The target is a disulfide interchange protein from Aquificales.

Target sequence: MKRFKYLPIFLILFSLLLNSCNKKETSAKSDKFKVDPLPVIEDAMKNKKYLMVIFESEDCRYCSKLNKEVLSNFKVKEKLIKDNFEVAIVNVYGKRPVIDPESKNDMNEQIFAYVYKVQGFPTIAIFDPTKNYKLLYKITGYLPKDNFINLVDYVGSGCYNKLPFDKYIENNKQC

Starting binder: NENELRRKIKEAYENLVKLAGGLTEDEIKEQGELFDGIIKSMKSEENLKEYLEYLKEQAKNLSEAIKEEAKQ

Backbone model:
Amino acid sequence: MKRFKYLPIFLILFSLLLNSCNKKETSAKSDKFKVDPLPVIEDAMKNKKYLMVIFESEDCRYCSKLNKEVLSNFKVKEKLIKDNFEVAIVNVYGKRPVIDPESKNDMNEQIFAYVYKVQGFPTIAIFDPTKNYKLLYKITGYLPKDNFINLVDYVGSGCYNKLPFDKYIENNKQC
Amino acid sequence: NENELRRKIKEAYENLVKLAGGLTEDEIKEQGELFDGIIKSMKSEENLKEYLEYLKEQAKNLSEAIKEEAKQ
């Protein structure tokens, strides 16, 4: 890149006012949205994985708490892999392409959040591959790490088809 | 004391879901049963207190956003 070779005002403005040419490759708008949701959704559907969609916004304290304290925890990451989950982070004000797993319709992030009537952040939606990606749960609010793990284990084990969650917990996470 | 916190958390969650809207009666019932299990599995008084404060804060923020939209 010959940024300074010509000394035009336009090149100086690009280098000084904008982030590097790699802005698109490292982050969409913030670190929590650096990974595009569409490839994650497509991978889940192609490989028959459970799809967890987390609806977030840029200025969301508890979205940041979920991402930092739960989703980046190594035990949580191991559980998501073991229980056959993909996790897609959707910006409710974003315009990146997605597919609605239930309807199979192409749309953008804003429309996706609207279709699922997302009003509180974070909202955790789980789509069930064994029922053609029908919405299984839509949970408004942050979940602490241990509760998040218990939910992922409950779904990934198939125990949600056998007994209620409270009984699963009482039965030492067995069905 | 943890049981009192769990009861308060359940009430705060129900208020938040009501404010958020967009669920059918059947979906509210199913989500309520899931949430009962979530509350029951919370292990420490500190985690319960923090989660209660979170739910109250979210309900406040959502209530304020609804009022702001209504003024337009």
């Amino acid at each position: 890149m010959k940024r300074f070779k010509y000394l035009p005002i336009f090149l100086i403005l690009f280098s000084l006012l904008l982030n590097s040419c790699n802005k698109k490759e490292t982050s969409a708008k913030s670190d929590k949205f650096k990974v595009d949701p569409l490839p994650v959704i497509e991978d889940a559907m192609k490989n028959k994985k459970y799809l967890m969609v987390i609806f977030e916004s840029e200025d969301c304290r508890y979205c940041s708490k979920l991402n930092k304290e739960v989703l980046s925890n190594f035990k949580v990451k191991e559980k998501l892999i073991k229980d056959n989950f993909e996790v897609a982070i959707v910006n409710v004000y974003g315009k990146r392409p997605v597919i609605d797993p239930e309807s199979k319709n192409d749309m953008n992030e804003q429309i996706f959040a609207y279709v699922y009537k997302v009003q509180g952040f974070p909202t955790i939606a789980i789509f069930d591959p064994t029922k053609n990606y029908k919405l299984l749960y839509k949970i408004t609010g942050y979940l602490p790490k241990d509760n998040f793990i218990n939910l992922v284990d409950y779904v990934g084990s198939g125990c949600y088809n056998k007994l209620p969650f409270d009984k699963y917990i009482e039965n030492n996470k067995q069905c | 004391n943890e049981n009192e916190l769990r009861r308060k958390i359940k009430e705060a969650y129900e208020n938040l879901v009501k404010l958020a809207g967009g669920l059918t009666e059947d979906e509210i019932k199913e989500q309520g049963e899931l949430f009962d299990g979530i509350i029951k599995s919370m292990k420490s008084e500190e985690n319960l207190k923090e989660y209660l404060e979170y739910l109250k804060e979210q309900a406040k923020n959502l209530s304020e956003a609804i009022k702001e939209e209504a003024k337009q």

Every structure and binding outcome here comes from prediction, and none was measured.

The first mutant changed tyrosine 51 to phenylalanine and was predicted to perform about like the starting binder. On the binder's third helix, Tyr51 had hydrogen-bonded to the target's Tyr142 backbone and rested against Tyr142 and Pro144. In a shifted pose, Phe51 lay against Gly141 and Tyr142 without that bond, suggesting the hydroxyl was dispensable. The starting design remained the current lead.

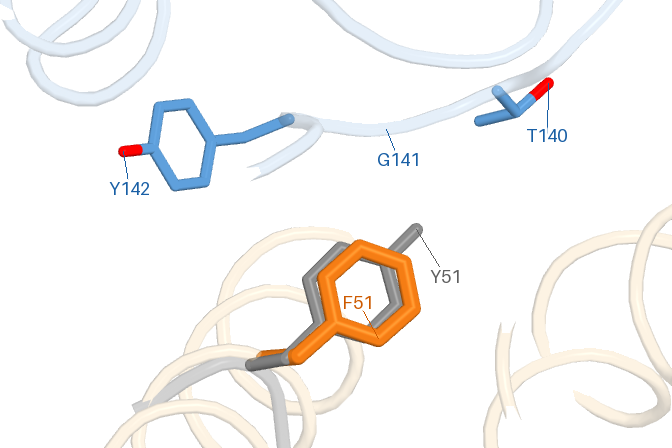
Tyrosine 51 to phenylalanine near target Thr140, Gly141 and Tyr142, with the old side chain gray, the new one orange and the target blue. The close-ups each come from a single predicted structure, whose polar contacts are dashed; a bond that most other predictions lack is treated as absent in the text.

Mutating glycine 37 to lysine, in the second helix, lowered predicted affinity. Gly37 had only grazed the target's Phe165, Asp166 and Ile169, and the mutant could not be placed with confidence. A long side chain may not fit there.

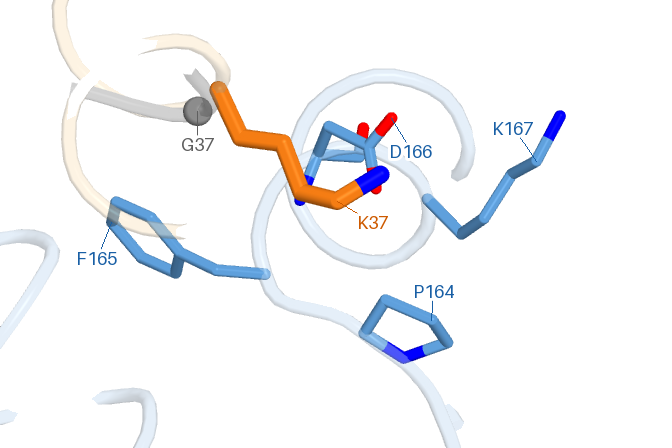
Glycine 37 to lysine, overlaid on the earlier pose near target Phe165 and Asp166.

With glycine 37 to serine, the modelled interaction gained strength, and this mutant became the current lead. Ser37 nestled against the target's Phe165 and Asp166 and hydrogen-bonded to Asp166, so a small polar group seemed to suit the spot. The pose also shifted, bringing the binder's Gly22 and Leu23 against target Lys117.

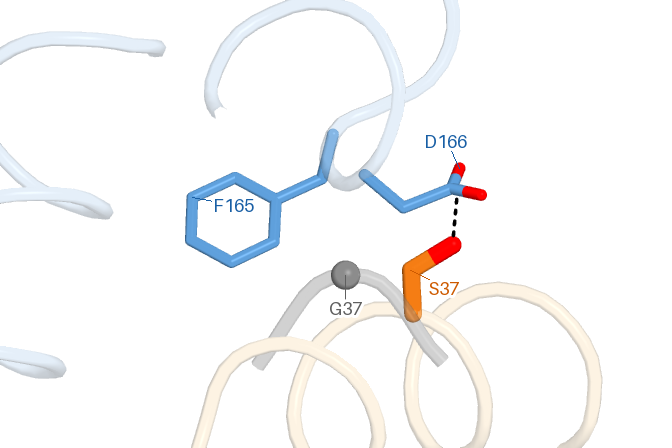
Glycine 37 to serine beside target Phe165 and Asp166.

Changing tyrosine 54 to serine, in the third helix, gave a binder predicted to far outperform the current lead, which it replaced. Tyr54 had spread across the target's Tyr62, Phe121, Thr140 and Gly141, hydrogen-bonding to the backbone of Phe121 and Pro122. Ser54 sat against Tyr62, Gly141 and Tyr142 and bonded to the Tyr142 backbone instead. Removing the ring may have let the helix seat better, and the binder's Asn47 picked up a hydrogen bond to target Asn147.

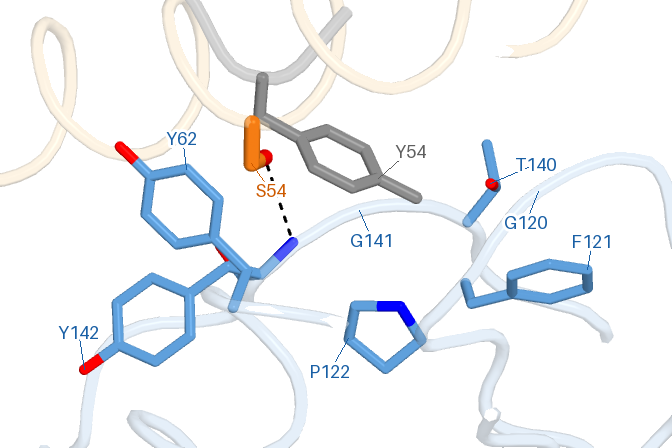
Tyrosine 54 to serine among target Tyr62, Phe121, Gly141 and Tyr142.

Mutating tyrosine 51 to lysine sharply lowered predicted affinity. Tyr51 now bonded to the target's Thr140 backbone and covered Gly141 and Tyr142. Lys51 reached the backbone of Thr140 and Tyr142 but lost that packing, which suggested that hydrogen bonds could not replace the ring. The binder's Glu50 also ended up near the like charge of target Glu69.

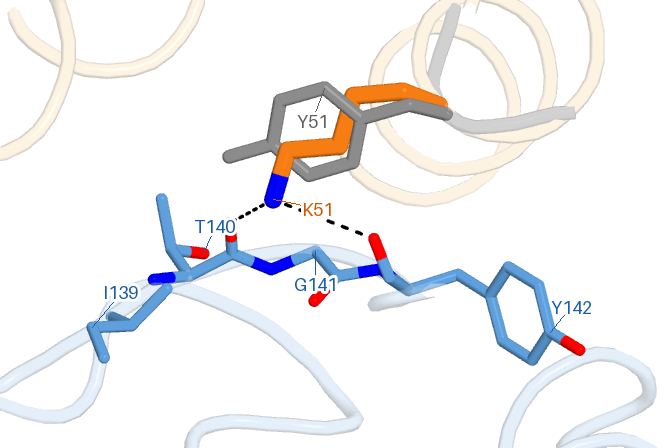
Tyrosine 51 to lysine near target Thr140, Gly141 and Tyr142.

With lysine 43 to phenylalanine, the modelled interaction lost much of its strength. Lys43, in the loop between the second and third helices, had merely brushed target Ile169, and the mutant had no reliable pose. That faint contact did not explain so large a drop.

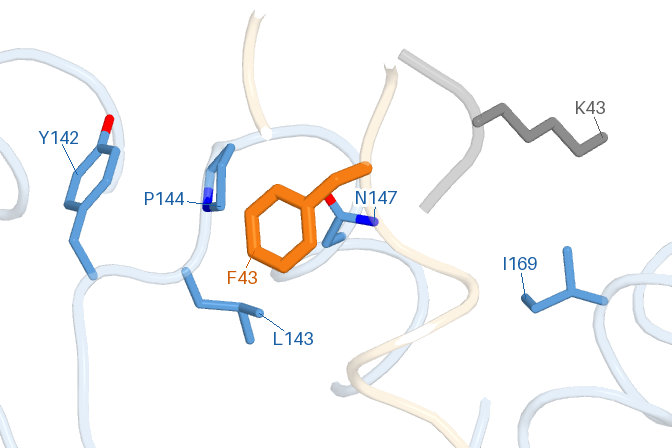
Lysine 43 to phenylalanine, overlaid on the earlier pose near target Pro144, Asn147 and Ile169.

Tyrosine 51 to phenylalanine, now on the background with both serines, was predicted to perform about like the current lead and was not kept. Phe51 gave up the bond to the target's Thr140 backbone but still covered Gly141 and Tyr142. Again, the ring appeared to matter more than the hydroxyl.

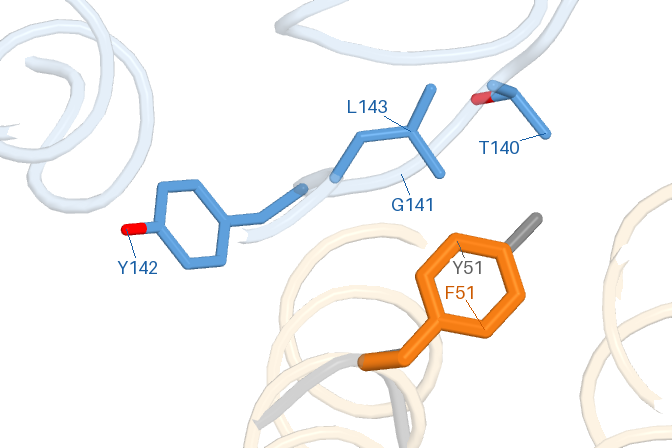
Tyrosine 51 to phenylalanine beside target Thr140, Gly141 and Tyr142.

Mutating glycine 22 to aspartate, in the loop after the first helix, left predicted affinity essentially unchanged. Asp22 preserved the glycine's backbone hydrogen bond to target Lys117, leaned on that residue and added a bond to Gln119. Such polar contacts may do little more than replace bonds to water, and Gly22 stayed.

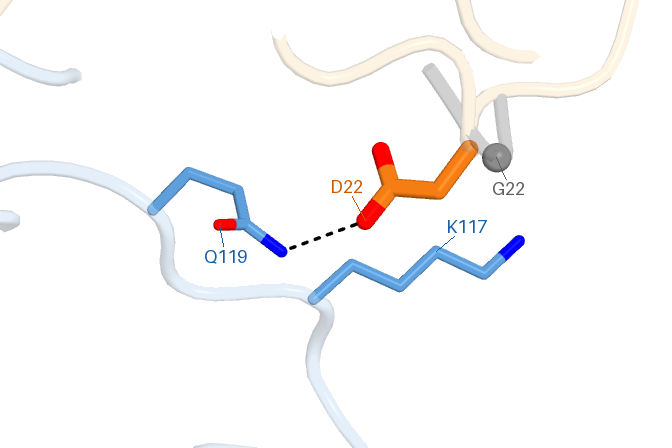
Glycine 22 to aspartate near target Lys117 and Gln119.

With leucine 23 to isoleucine, in the same loop, the modelled interaction weakened. Leu23 had rested on target Lys117, whereas Ile23 hardly reached it. Isoleucine branches closer to the backbone, which probably made it a poorer partner for the lysine's hydrocarbon stem.

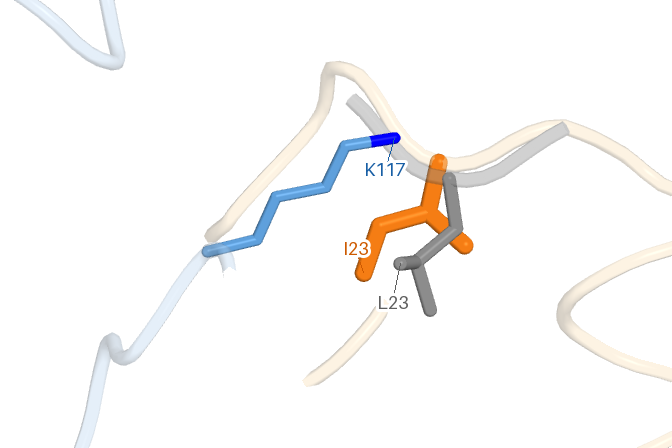
Leucine 23 to isoleucine beside target Lys117.

A double mutant, serine 54 to valine and leucine 55 to phenylalanine, was predicted to fall far short of the current lead. Val54 still touched the target's Tyr62 and Tyr142 but had no hydroxyl for the Tyr142 backbone. Phe55 all but lost the contact Leu55 had made with target Thr140, and the binder's Tyr51 stopped bonding to that residue's backbone. Either mutation could have been responsible.

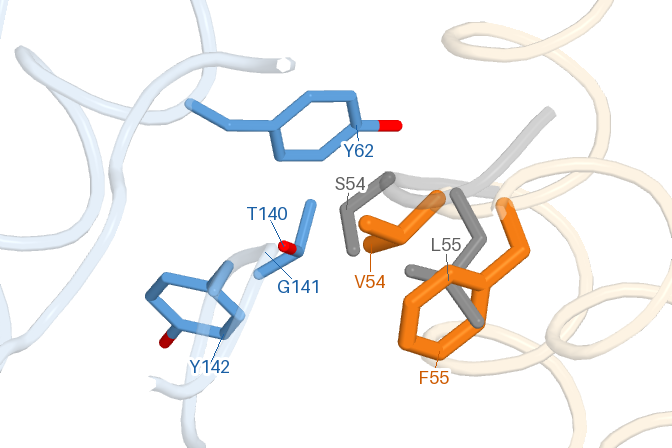
Serine 54 to valine and leucine 55 to phenylalanine near target Tyr62, Thr140 and Tyr142.

Mutating glutamine 58 to methionine, further along the third helix, kept predicted affinity about level. Gln58 had hydrogen-bonded to the target's Thr140 and to the backbone of Phe121 and Pro122. Met58 lost those bonds but packed more broadly, across Gly120 to Pro122, Thr140 and Gly141. The exchange seemed roughly even, and Gln58 stayed.

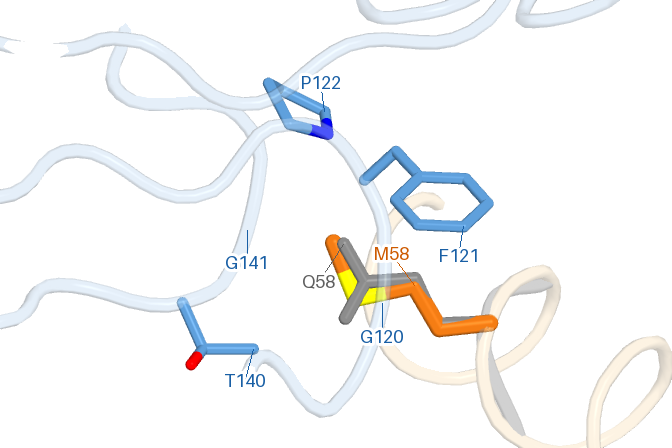
Glutamine 58 to methionine among target Gly120, Phe121, Pro122 and Thr140.

With leucine 16 to tyrosine and leucine 34 to methionine together, the modelled interaction grew stronger, making this the current lead. On the first helix, Leu16 had scarcely met the target's Gln119 and Thr140. Tyr16 lay against both and against Gly120, and hydrogen-bonded to the backbone of Gln119 and Gly120. On the second helix, Met34 kept the leucine's contact with target Tyr137 and traded Ile139 for Phe165. Tyrosine's reach and methionine's flexibility could each have helped, but neither was tested alone.

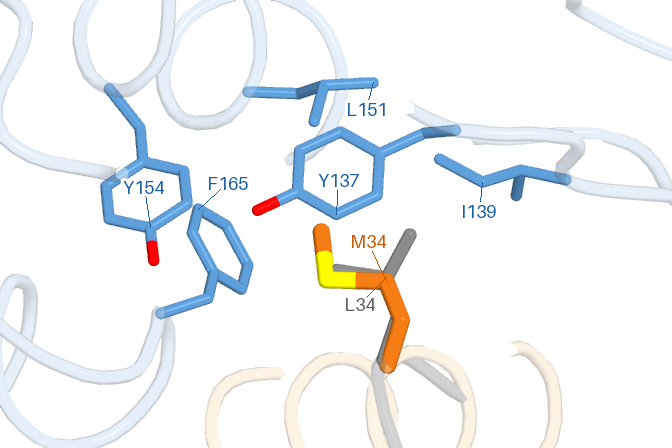
Leucine 34 to methionine near target Tyr137, Ile139 and Phe165.

Changing serine 54 to phenylalanine gave a binder predicted to underperform the current lead by a wide margin. Phe54 stretched over the target's Tyr62, Phe121, Pro122, Thr140 and Gly141, much as tyrosine had, and lost the serine's bond to the Tyr142 backbone. Several first-helix contacts also disappeared. Bulk here probably disturbed how the whole binder sat.

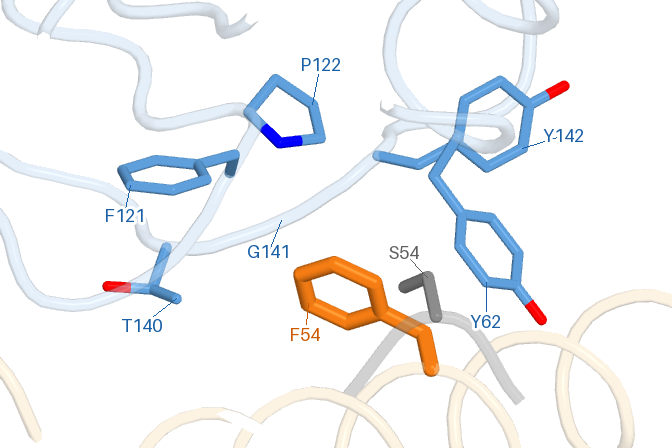
Serine 54 to phenylalanine among target Tyr62, Phe121, Thr140 and Tyr142.

Mutating tyrosine 13 to histidine, in the first helix, reduced predicted affinity. Tyr13 had leaned on target Thr140, while His13 made only glancing contact. The smaller, more polar ring likely covered the threonine less well.

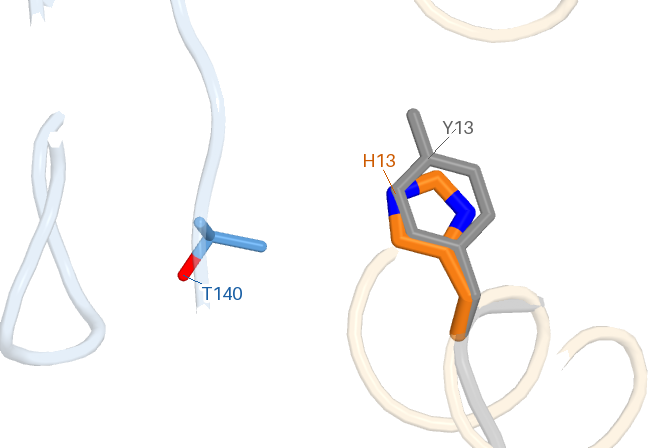
Tyrosine 13 to histidine beside target Thr140.

With leucine 23 to isoleucine and methionine 34 to phenylalanine, the modelled interaction lost strength. Ile23 let go of target Lys117. Phe34 stayed on the target's Tyr137 and swapped Phe165 for Ile139 and Leu151, while the binder's Ile38 lost Ile139. Since Ile23 had already been unfavorable alone, the drop could not be pinned on Phe34.

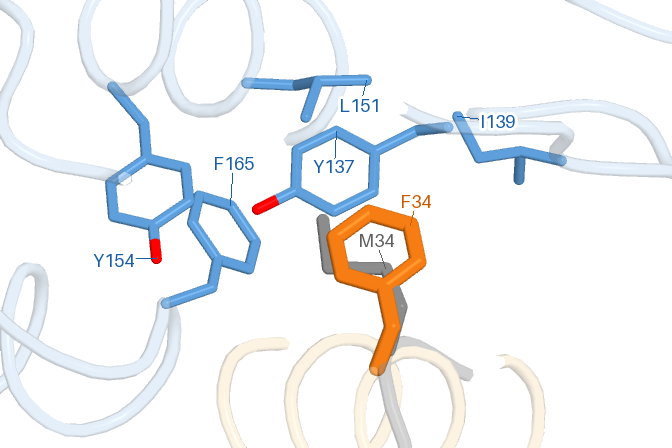
Methionine 34 to phenylalanine near target Tyr137, Ile139, Leu151 and Phe165.

Isoleucine 38 to valine, in the second helix, was predicted to perform about like the current lead and was not kept. Ile38 had touched the target's Ile139 and Phe165, and the shorter Val38 reached only Phe165. The binder's Met34 took up contact with Ile139, perhaps compensating.

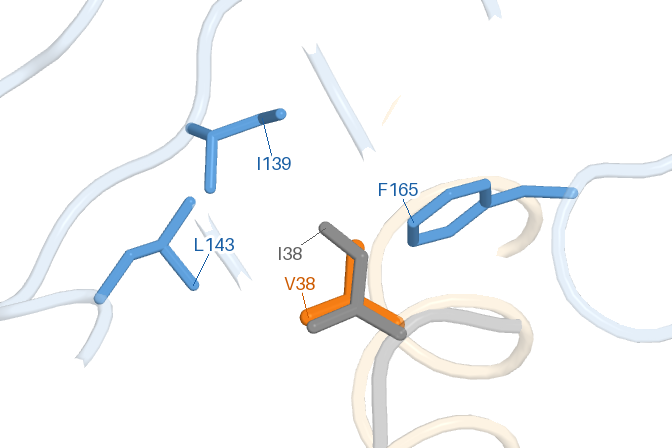
Isoleucine 38 to valine near target Ile139 and Phe165.

The best design carried glycine 37 to serine, tyrosine 54 to serine, leucine 16 to tyrosine and leucine 34 to methionine. It was predicted to bind far better than the start, with a confidently modelled interface.

Final binder: NENELRRKIKEAYENYVKLAGGLTEDEIKEQGEMFDSIIKSMKSEENLKEYLESLKEQAKNLSEAIKEEAKQ

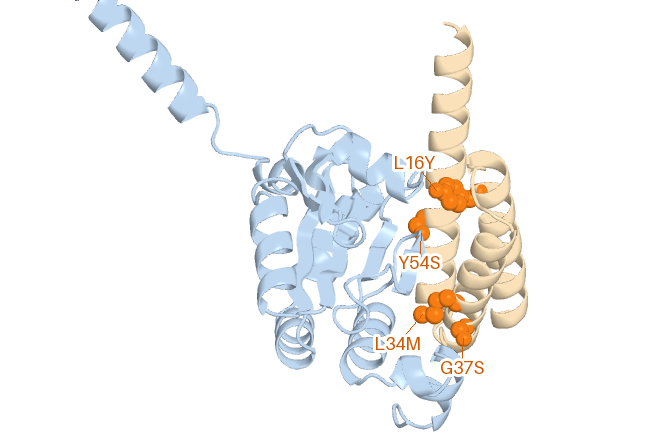
The final complex, with the target pale blue, the binder pale orange and the mutated side chains as orange spheres.

For this target, the predictions favor small polar side chains at two binder positions: Ser54, bonding to the target's Tyr142 backbone, and Ser37, bonding to its Asp166. They favor an aromatic ring at 51, with or without a hydroxyl, over the target's Gly141 and Tyr142, along with Tyr13 against its Thr140 and Leu23 against its Lys117. Tyr16, reaching the target's Gln119 and Gly120 backbone, and Met34, against its Tyr137 and Phe165, are supported as a pair. There is more latitude at 22 (glycine or aspartate), 38 (isoleucine or valine) and 58 (glutamine or methionine).

The predictions argue against an aromatic ring at 54, lysine at 37 or 51, phenylalanine at 43, histidine at 13, isoleucine at 23, and Val54 combined with Phe55. In these models, a side chain that fitted its site generally served better than one that simply touched more of the target.